Binder design against a Sphingomonas head decoration protein

The target was a head decoration protein from Sphingomonas, possibly a single domain of it.

Target sequence: MALTPTPYGNNPFQPGVAQDVFIPDQLIADPRLILTHGQRTITGGAYYKRGTVLGRITASNKLTIATAAANDGSQTPVEILADDVDATAGDVNGGTYGGGEFNANAVILGAGITLAAARDALAANRIFLRTPVSAADPT

Starting minibinder: SLPGDSQILIHEIDDPDDPDNNIYNVNIILKDGTVIPFQARIPKGKSSAEVIDYILERADKIIEEFERRRRLNQ

Computed backbone of the complex, before any changes:
């Protein structure tokens, strides 16, 4: 395998051609209002990606991925993870979104949590999941 | 809702010296890029909706006062 380093300001994969890297499916659907929390404890045991829908464990006040089978409080979506966190080795502090408009296609739902259930639960905190209308969708 | 294409970024933090309130550090970002910071202390037990509504009402007034002062100083 040969990986070409980027030794100059030019694009080494297609020299002489301007290239835009488009990143679809951004999490923030409307940036005009965003509420964040910067002091959340995310439970250990996994790597969590930005956009994970989180529930709160009532006894510890820690956040984890919301799942329908939970019975410790975390079955109810409350917030969205703002940045990737590596909690595989134990609890970590992470930032979350507590309000705003987010792309429903970019959130990550835990086992048994439907998008409809997440939308309803998150709306109580003014976290609104928007489902954009794709030009490819049937009418 | 905010005037024009302004943004509001709200960051909730705890203050261990003020256990009855949550602290909200707010940055209002105007269309021209100007940042107007302010802080709100809101009693615990309020919903996110109540917090956001309060902050939006405050932000509208703060923007109006900021723009009024800017015109008077020209």
């Amino acid at each position: 395998m040969a990986l070409t380093p980027t030794p100059y300001g030019n694009n080494p994969f297609q020299p002489g051609v301007a290239q835009d890297v488009f990143i679809p499916d951004q999490l923030i659907a409307d940036p005009r209002l965003i509420l964040t929390h910067g002091q959340r404890t995310i439970t250990g045991g996994a790597y969590y990606k930005r956009g994970t829908v989180l529930g709160r464990i009532t006894a510890s006040n820690k956040l984890t991925i919301a799942t329908a089978a939970a019975n410790d409080g975390s079955q109810t979506p409350v917030e969205i993870l703002a940045d990737d966190v590596d909690a595989t080795a134990g609890d970590v502090n992470g930032g979350t979104y507590g309000g705003g408009e987010f792309n429903a296609n970019a959130v990550i739902l835990g086992a048994g949590i439907t998008l409809a259930a997440a939308r309803d639960a998150l709306a109580a905190n003014r976290i609104f999941l928007r489902t954009p209308v794709s030009a490819a969708d049937p009418t | 809702s905010l005037p024009g294409d302004s943004q509001i970024l709200i960051h909730e933090i705890d203050d261990p010296d003020d256990p009855d309130n949550n602290i909200y550090n707010v940055n209002i970002i105007l269309k021209d890029g100007t940042v107007i910071p302010f802080q709100a202390r809101i009693p615990k037990g309020k919903s996110s909706a109540e917090v956001i509504d309060y902050i939006l009402e405050r932000a509208d007034k703060i923007i109006e006062e900021f723009e009024r002062r800017r015109r008077l100083n020209q």

No binding was measured; every structure here was predicted, and every outcome was inferred from those predictions.

The first trial, Ile10→Tyr + Ser48→Ala, left the binder far less likely to bind, by the model. Ile10 had paired its backbone with target Ile34 and Thr36 and packed against Leu35, while Ser48, on the binder's helix, had rested against target Asn125. The variant could not be placed reliably. A bulky ring may have crowded the paired strands, or the serine hydroxyl may have mattered. The starting design remained the parent.

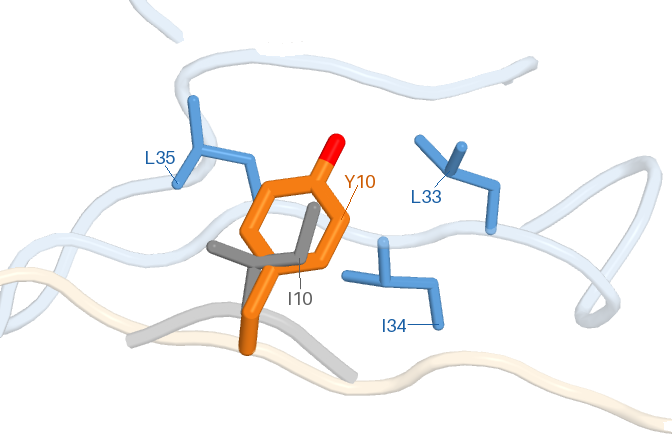
Ile10→Tyr is overlaid on the parent's pose near target Leu33, Ile34 and Leu35, with the old side chain gray, the new one orange and target residues blue. Throughout, dashed lines are the polar contacts of just the one model drawn; the text follows the consensus of the predictions, so the two can differ.

Ser6→Tyr + Ala49→Gly was predicted to boost binding, and became the parent. Binder position 6 only grazed target Arg32 with either side chain, and removing the Ala49 methyl left little contact there with target Arg126. The binder shifted, however, and its Ser48 gained a hydrogen bond to the backbone of target Asn125. Glycine perhaps let the helix settle differently, though neither replacement was tested alone.

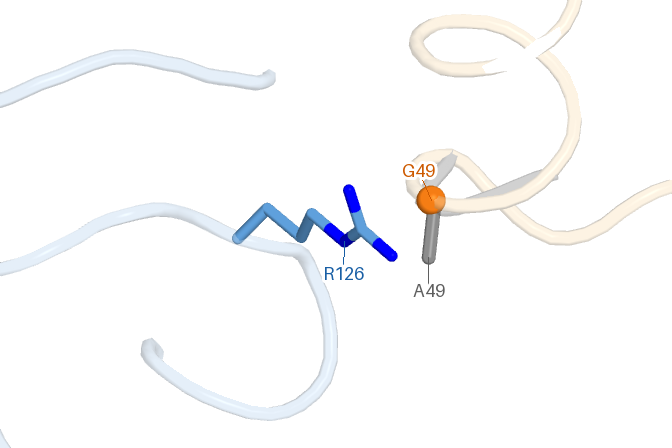
Ala49→Gly is shown beside target Arg126, with the old binder laid onto the new pose.

With Gln7→Glu + Leu9→Ile, predicted binding diminished sharply, and the parent was kept. Gln7 had hydrogen-bonded to the backbone of target Pro31 and packed against Pro31 and Arg32; glutamate retained only the Arg32 packing. A carboxylate cannot donate to a backbone carbonyl as an amide can, which plausibly explained the loss. Ile9 met target Ile34 as leucine had, while binder Ser48 moved its hydrogen bond from the target backbone at Asn125 to Gly98.

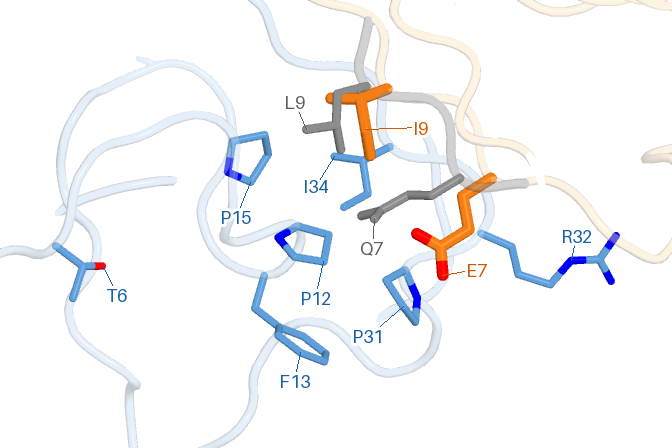
Gln7→Glu + Leu9→Ile is shown with target residues including Pro31, Arg32 and Ile34.

Gln7→Leu + Glu12→Leu made binding much less likely, by the model, and was dropped. Leu7 still lay against target Arg32 but had no polar group to offer Pro31. Glu12 had paired with the backbone of target Thr36 and Gly38, packed against His37 and formed a salt bridge with Arg40. In the shifted pose, Leu12 lost the bridge and the Gly38 pairing, so both ends of the binder's strand gave up polar contacts.

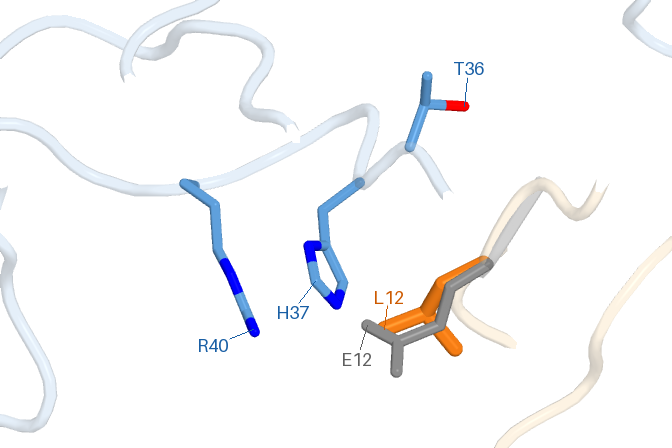
Glu12→Leu is shown near target Thr36, His37 and Arg40, with the old binder laid onto the new pose.

Next came Ile10→Asn + Glu12→Gln, which was predicted to diminish binding greatly and was not kept. No dependable complex emerged. Asparagine put a polar amide where isoleucine had covered target Leu35, and it is also a poorer strand former. Glutamine removed the charge that had paired with target Arg40. Either could have contributed.

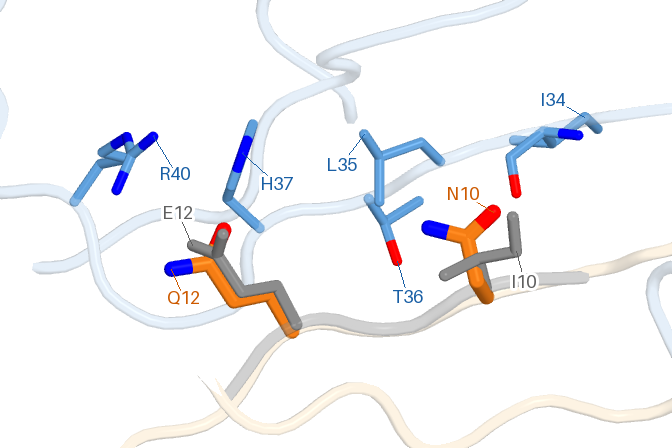
Ile10→Asn + Glu12→Gln is overlaid on the parent's pose along target Ile34 to His37 and Arg40.

The Ser1→Tyr + Gln7→Lys variant was less likely to bind, by the model, so the parent stood. The binder's first residue made no lasting contact in either form. Lys7 packed against target Arg32, but the pose moved and the contacts with Pro31 disappeared. Lysine can donate hydrogen bonds, so its length, or its positive charge beside an arginine, may have been the difficulty.

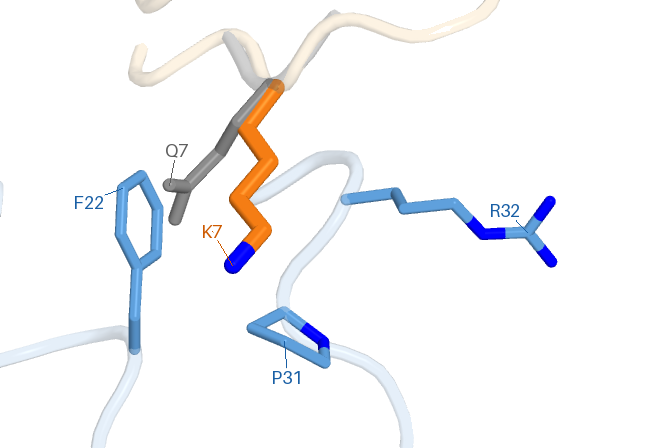
Gln7→Lys is shown near target Phe22, Pro31 and Arg32, with the old binder laid onto the new pose.

Ile8→Val + Ile52→Val was predicted to diminish binding substantially and was discarded. Val8 preserved the backbone pairing with target Arg32 and Ile34 but no longer reached Leu33. Val52 still touched target Leu33 and Arg126, and added Leu35. The binder moved, gaining contacts from its Ser1 to target Arg126 and from its Asp14 to target Gln39, while Ser48 lost its hydrogen bond. Shortening both side chains probably left the hydrophobic patch around Leu33 less well filled.

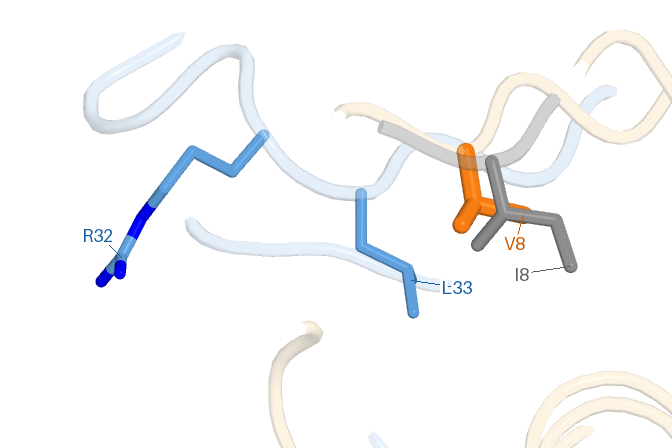
Ile8→Val is shown beside target Arg32 and Leu33.

After Glu12→Asn + Ser48→Tyr, the design was far less likely to bind, by the model, and the parent stayed. There was no trustworthy pose to inspect. Asparagine could not reproduce the salt bridge to target Arg40, and tyrosine may have been too large where serine had sat against target Asn125 and bonded to its backbone.

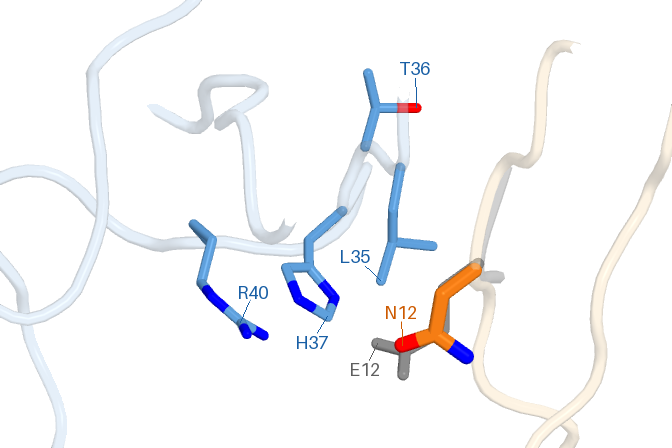
Glu12→Asn is shown with target Leu35, Thr36, His37 and Arg40.

Leu2→Pro + Gly4→Asp was predicted to boost binding and was carried forward as the parent. Both sat in the binder's N-terminal loop. Pro2 kept leucine's packing against target Arg32 and also reached Glu101, while Asp4 formed a salt bridge with Arg32, which glycine had hardly touched. A stiffer loop presenting a complementary charge was a plausible reason for the gain. As the pose adjusted, binder Ser48 exchanged target Asn125 for Gly98 as its hydrogen-bond partner.

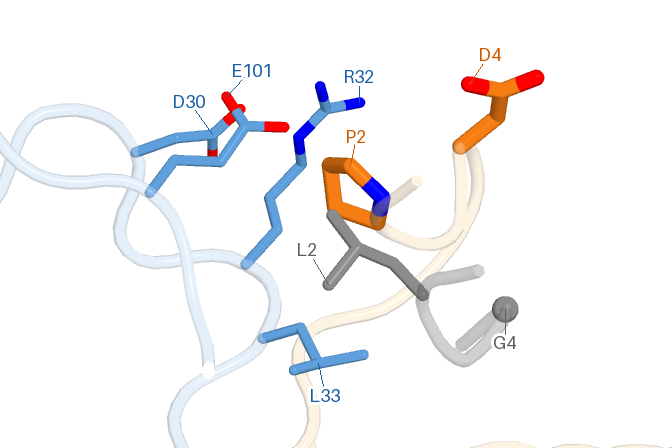
Leu2→Pro + Gly4→Asp is shown with target Asp30, Arg32, Leu33 and Glu101.

A large drop in predicted binding followed Ile52→Arg + Asp53→Ser, which was rejected. Ile52 had packed against target Leu33, Leu35 and Arg126, and Asp53 had formed a salt bridge with that arginine. The variant had no convincing placement. It brought a positive charge to a hydrophobic patch beside Arg126 while removing the compensating acid, and both changes were likely unfavorable.

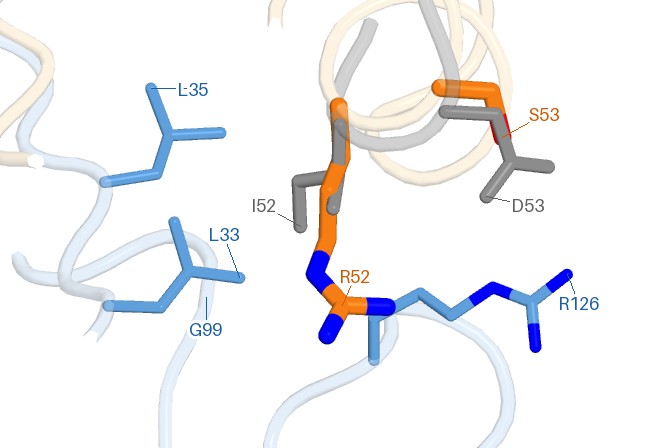
Ile52→Arg + Asp53→Ser is shown with target Leu33, Leu35, Gly99 and Arg126.

Phe38→Ile + Leu56→Ile also left the parent in place, being much less likely to bind, by the model. Binder position 38 lost a marginal contact with target Tyr8, and Ile56 still packed against target Leu33. In the altered pose, binder Glu12 gained a hydrogen bond to target His37, but binder Tyr24 came away from target Leu35. These modest differences did not readily explain so large a drop; the binder's own core packing may have suffered.

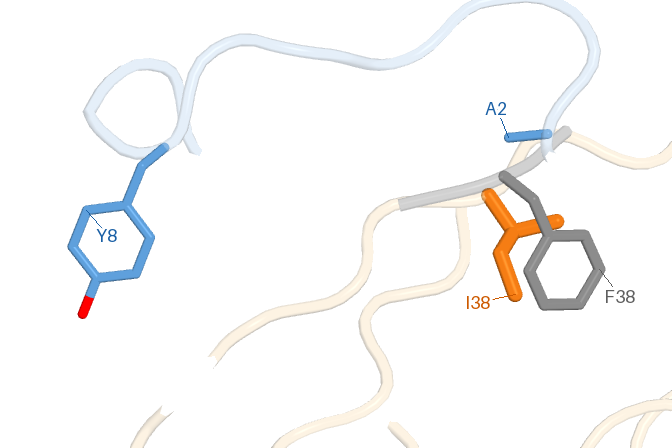
Phe38→Ile is shown with target Ala2 and Tyr8.

Pro2→Glu + Asp4→His was predicted to diminish binding and was set aside. Glu2 made no persistent contact where proline had met target Arg32 and Glu101. His4 packed against Arg32 and bonded to it through the binder's backbone, but the salt bridge was gone, and binder Pro3 slipped off target Leu33. This again suggested that the loop benefited from proline and a well-placed acid.

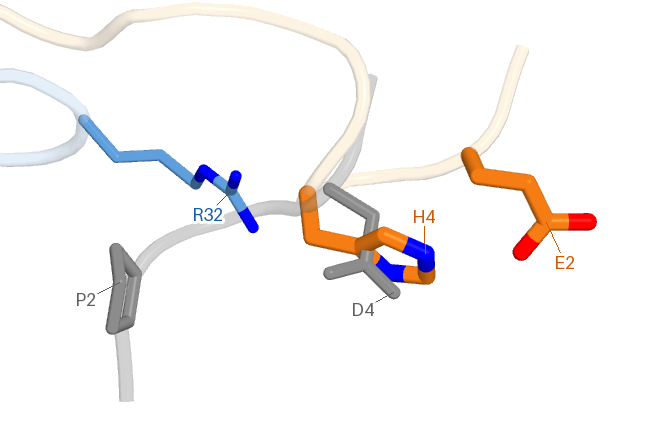
Pro2→Glu + Asp4→His is shown beside target Arg32, with the old binder laid onto the new pose.

By the model, His11→Phe + Ser48→His made the design far less likely to bind, and it went no further. Phe11 replaced a hydrogen bond to target Thr36 with simple packing. His48 kept the bond to the target's Gly98 backbone and the Asn125 contact, and also packed against His37, Glu79 and Gly98. Yet the binder shifted, and its Ile10 lost a backbone hydrogen bond to Thr36. The extra bulk may have come at the expense of the strand's fit.

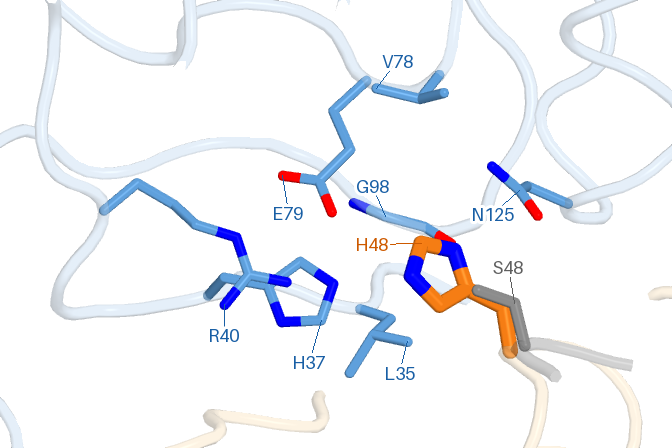
Ser48→His is shown among target residues including His37, Glu79, Gly98 and Asn125.

Gln7→Leu + Phe38→Leu was predicted to diminish binding, leaving the parent unchanged. Leu7 kept target Arg32 but lost Phe22 and Pro31. Binder Leu38, His11, Val26 and Asn27 picked up contacts with the target's N-terminal stretch, including Leu3, Asn11 and Pro15. Meanwhile binder Pro2 left target Glu101, and binder Pro3 and Ile8 left target Leu33. The new peripheral contacts apparently did not repay these losses.

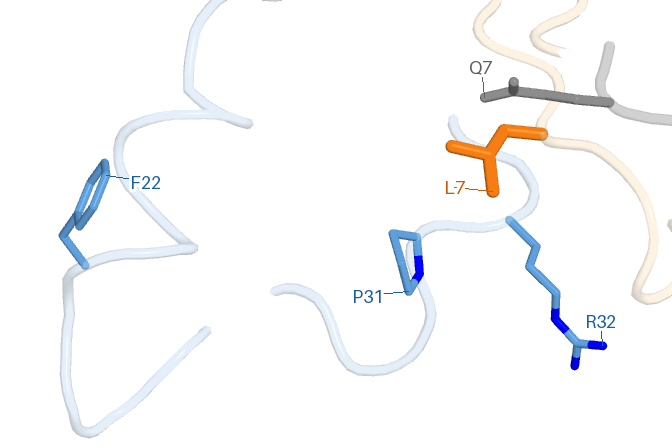
Gln7→Leu is shown with target Phe22, Pro31 and Arg32.

For Gln7→Glu + Phe38→Trp, the model made binding much less likely, and neither replacement was retained. The pose shifted, and glutamate again lost the hydrogen bond to target Pro31, along with packing against Pro31 and Phe22. Even beside target Arg32 it formed no salt bridge. Trp38 found no stable contact with the target, so any effect it had was probably indirect.

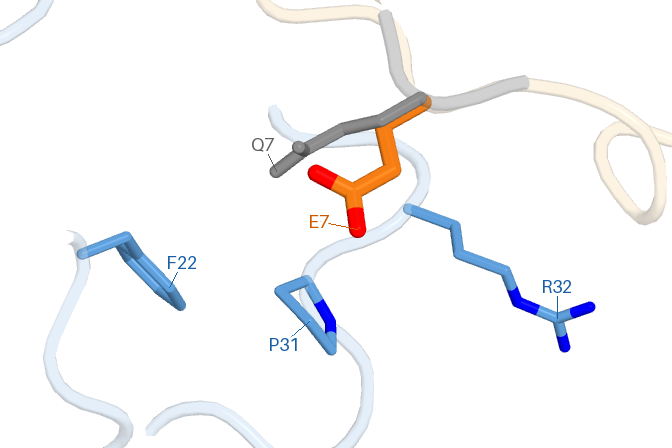
Gln7→Glu is shown with target Phe22, Pro31 and Arg32.

Val51→Ile + Ile52→Met was predicted to diminish binding severely and was not adopted. Binder position 51 stayed clear of the target, and Met52 touched the same target residues as isoleucine: Leu33, Leu35 and Arg126. But the binder moved, its Pro3 left Leu33, and its Ile10 and Glu12 lost backbone hydrogen bonds to target Thr36 and Gly38, respectively. Altered helix packing seemed to have disturbed the neighboring strand.

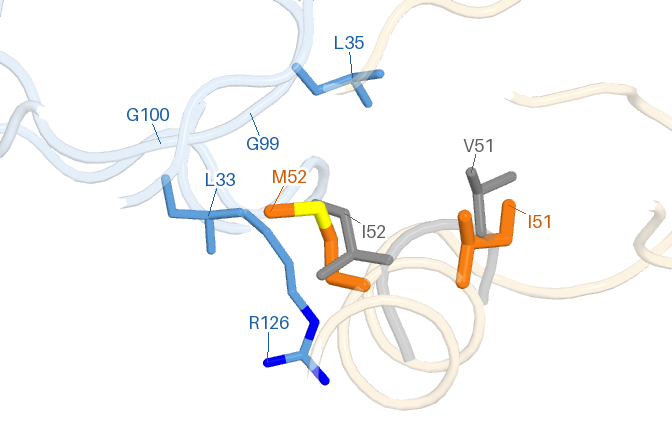
Val51→Ile + Ile52→Met is shown with target Leu33, Leu35, Gly99, Gly100 and Arg126.

Glu12→Ser + Ile13→His was more likely to bind, by the model, and became the parent. In a shifted pose, Ser12 gave up the salt bridge to target Arg40 but kept the backbone pairing with Thr36 and Gly38, and hydrogen-bonded to His37 where glutamate had packed against it. Binder position 13 had no consistent contact before or after. The bridge was thus dispensable here, and a small hydroxyl may have suited the site, although an indirect contribution from His13 could not be excluded.

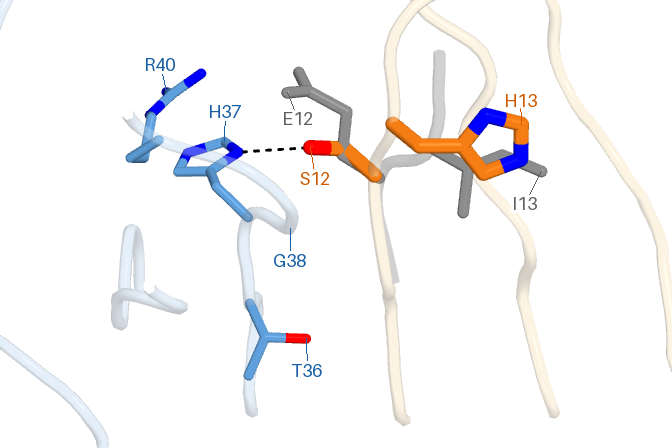
Glu12→Ser + Ile13→His is shown with target Thr36, His37, Gly38 and Arg40.

Gln7→Glu + Ser48→Lys was predicted to diminish binding greatly and did not displace the parent. The complex could not be modelled with confidence. Glutamate removed the donor for target Pro31, and lysine put a long, charged chain where serine had fitted against target Gly98 and Asn125. Their separate effects were unresolved.

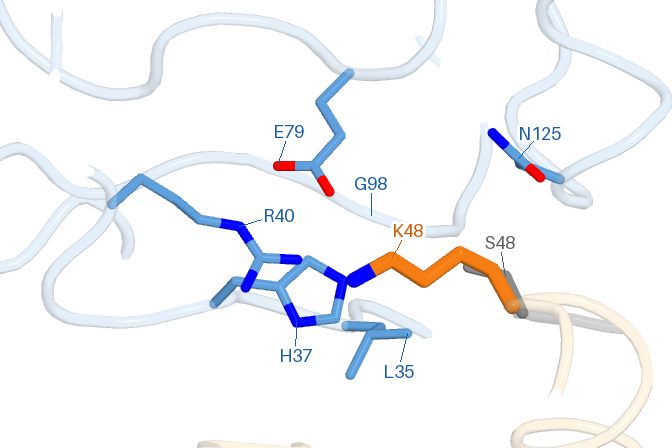
Ser48→Lys is overlaid on the parent's pose among target residues including His37, Glu79, Gly98 and Asn125.

The best design overall carried Leu2→Pro + Gly4→Asp + Ser6→Tyr + Glu12→Ser + Ile13→His + Ala49→Gly. Its interface was confidently predicted, and it was far more likely to bind than the starting design, by the model.

Final design: SPPDDYQILIHSHDDPDDPDNNIYNVNIILKDGTVIPFQARIPKGKSSGEVIDYILERADKIIEEFERRRRLNQ

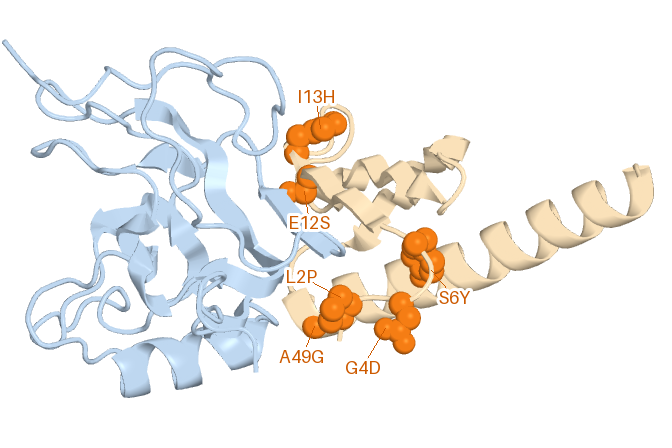
The final complex is shown with the target pale blue, the binder pale orange and the side chains that differ from the start as orange spheres.

The predictions favored a binder whose residues 8 to 12 paired as a strand with the target backbone from Arg32 to Gly38. Hydrophobic binder side chains, namely Pro3, Ile8, Ile10, Tyr24, Ile52 and Leu56, covered target Leu33 and Leu35, while binder Leu9 met target Ile34. Around them, the favored polar contacts ran from binder Gln7 to the target's Pro31 backbone, His11 to Thr36, Ser12 to His37 and Ser48 to the Gly98 backbone. Binder acids at positions 4 and 53 complemented target Arg32 and Arg126, with proline at 2 and glycine at 49 accompanying the gains.

Because replacements came in pairs, these preferences remained inferences. The predictions argued against losing the amide at binder position 7, putting polar groups at 10 or 52, shortening or reshaping the side chains over target Leu33, or adding bulk at 48. Above all, they favored keeping the strand pairing and its hydrophobic packing intact over collecting extra contacts at the edges.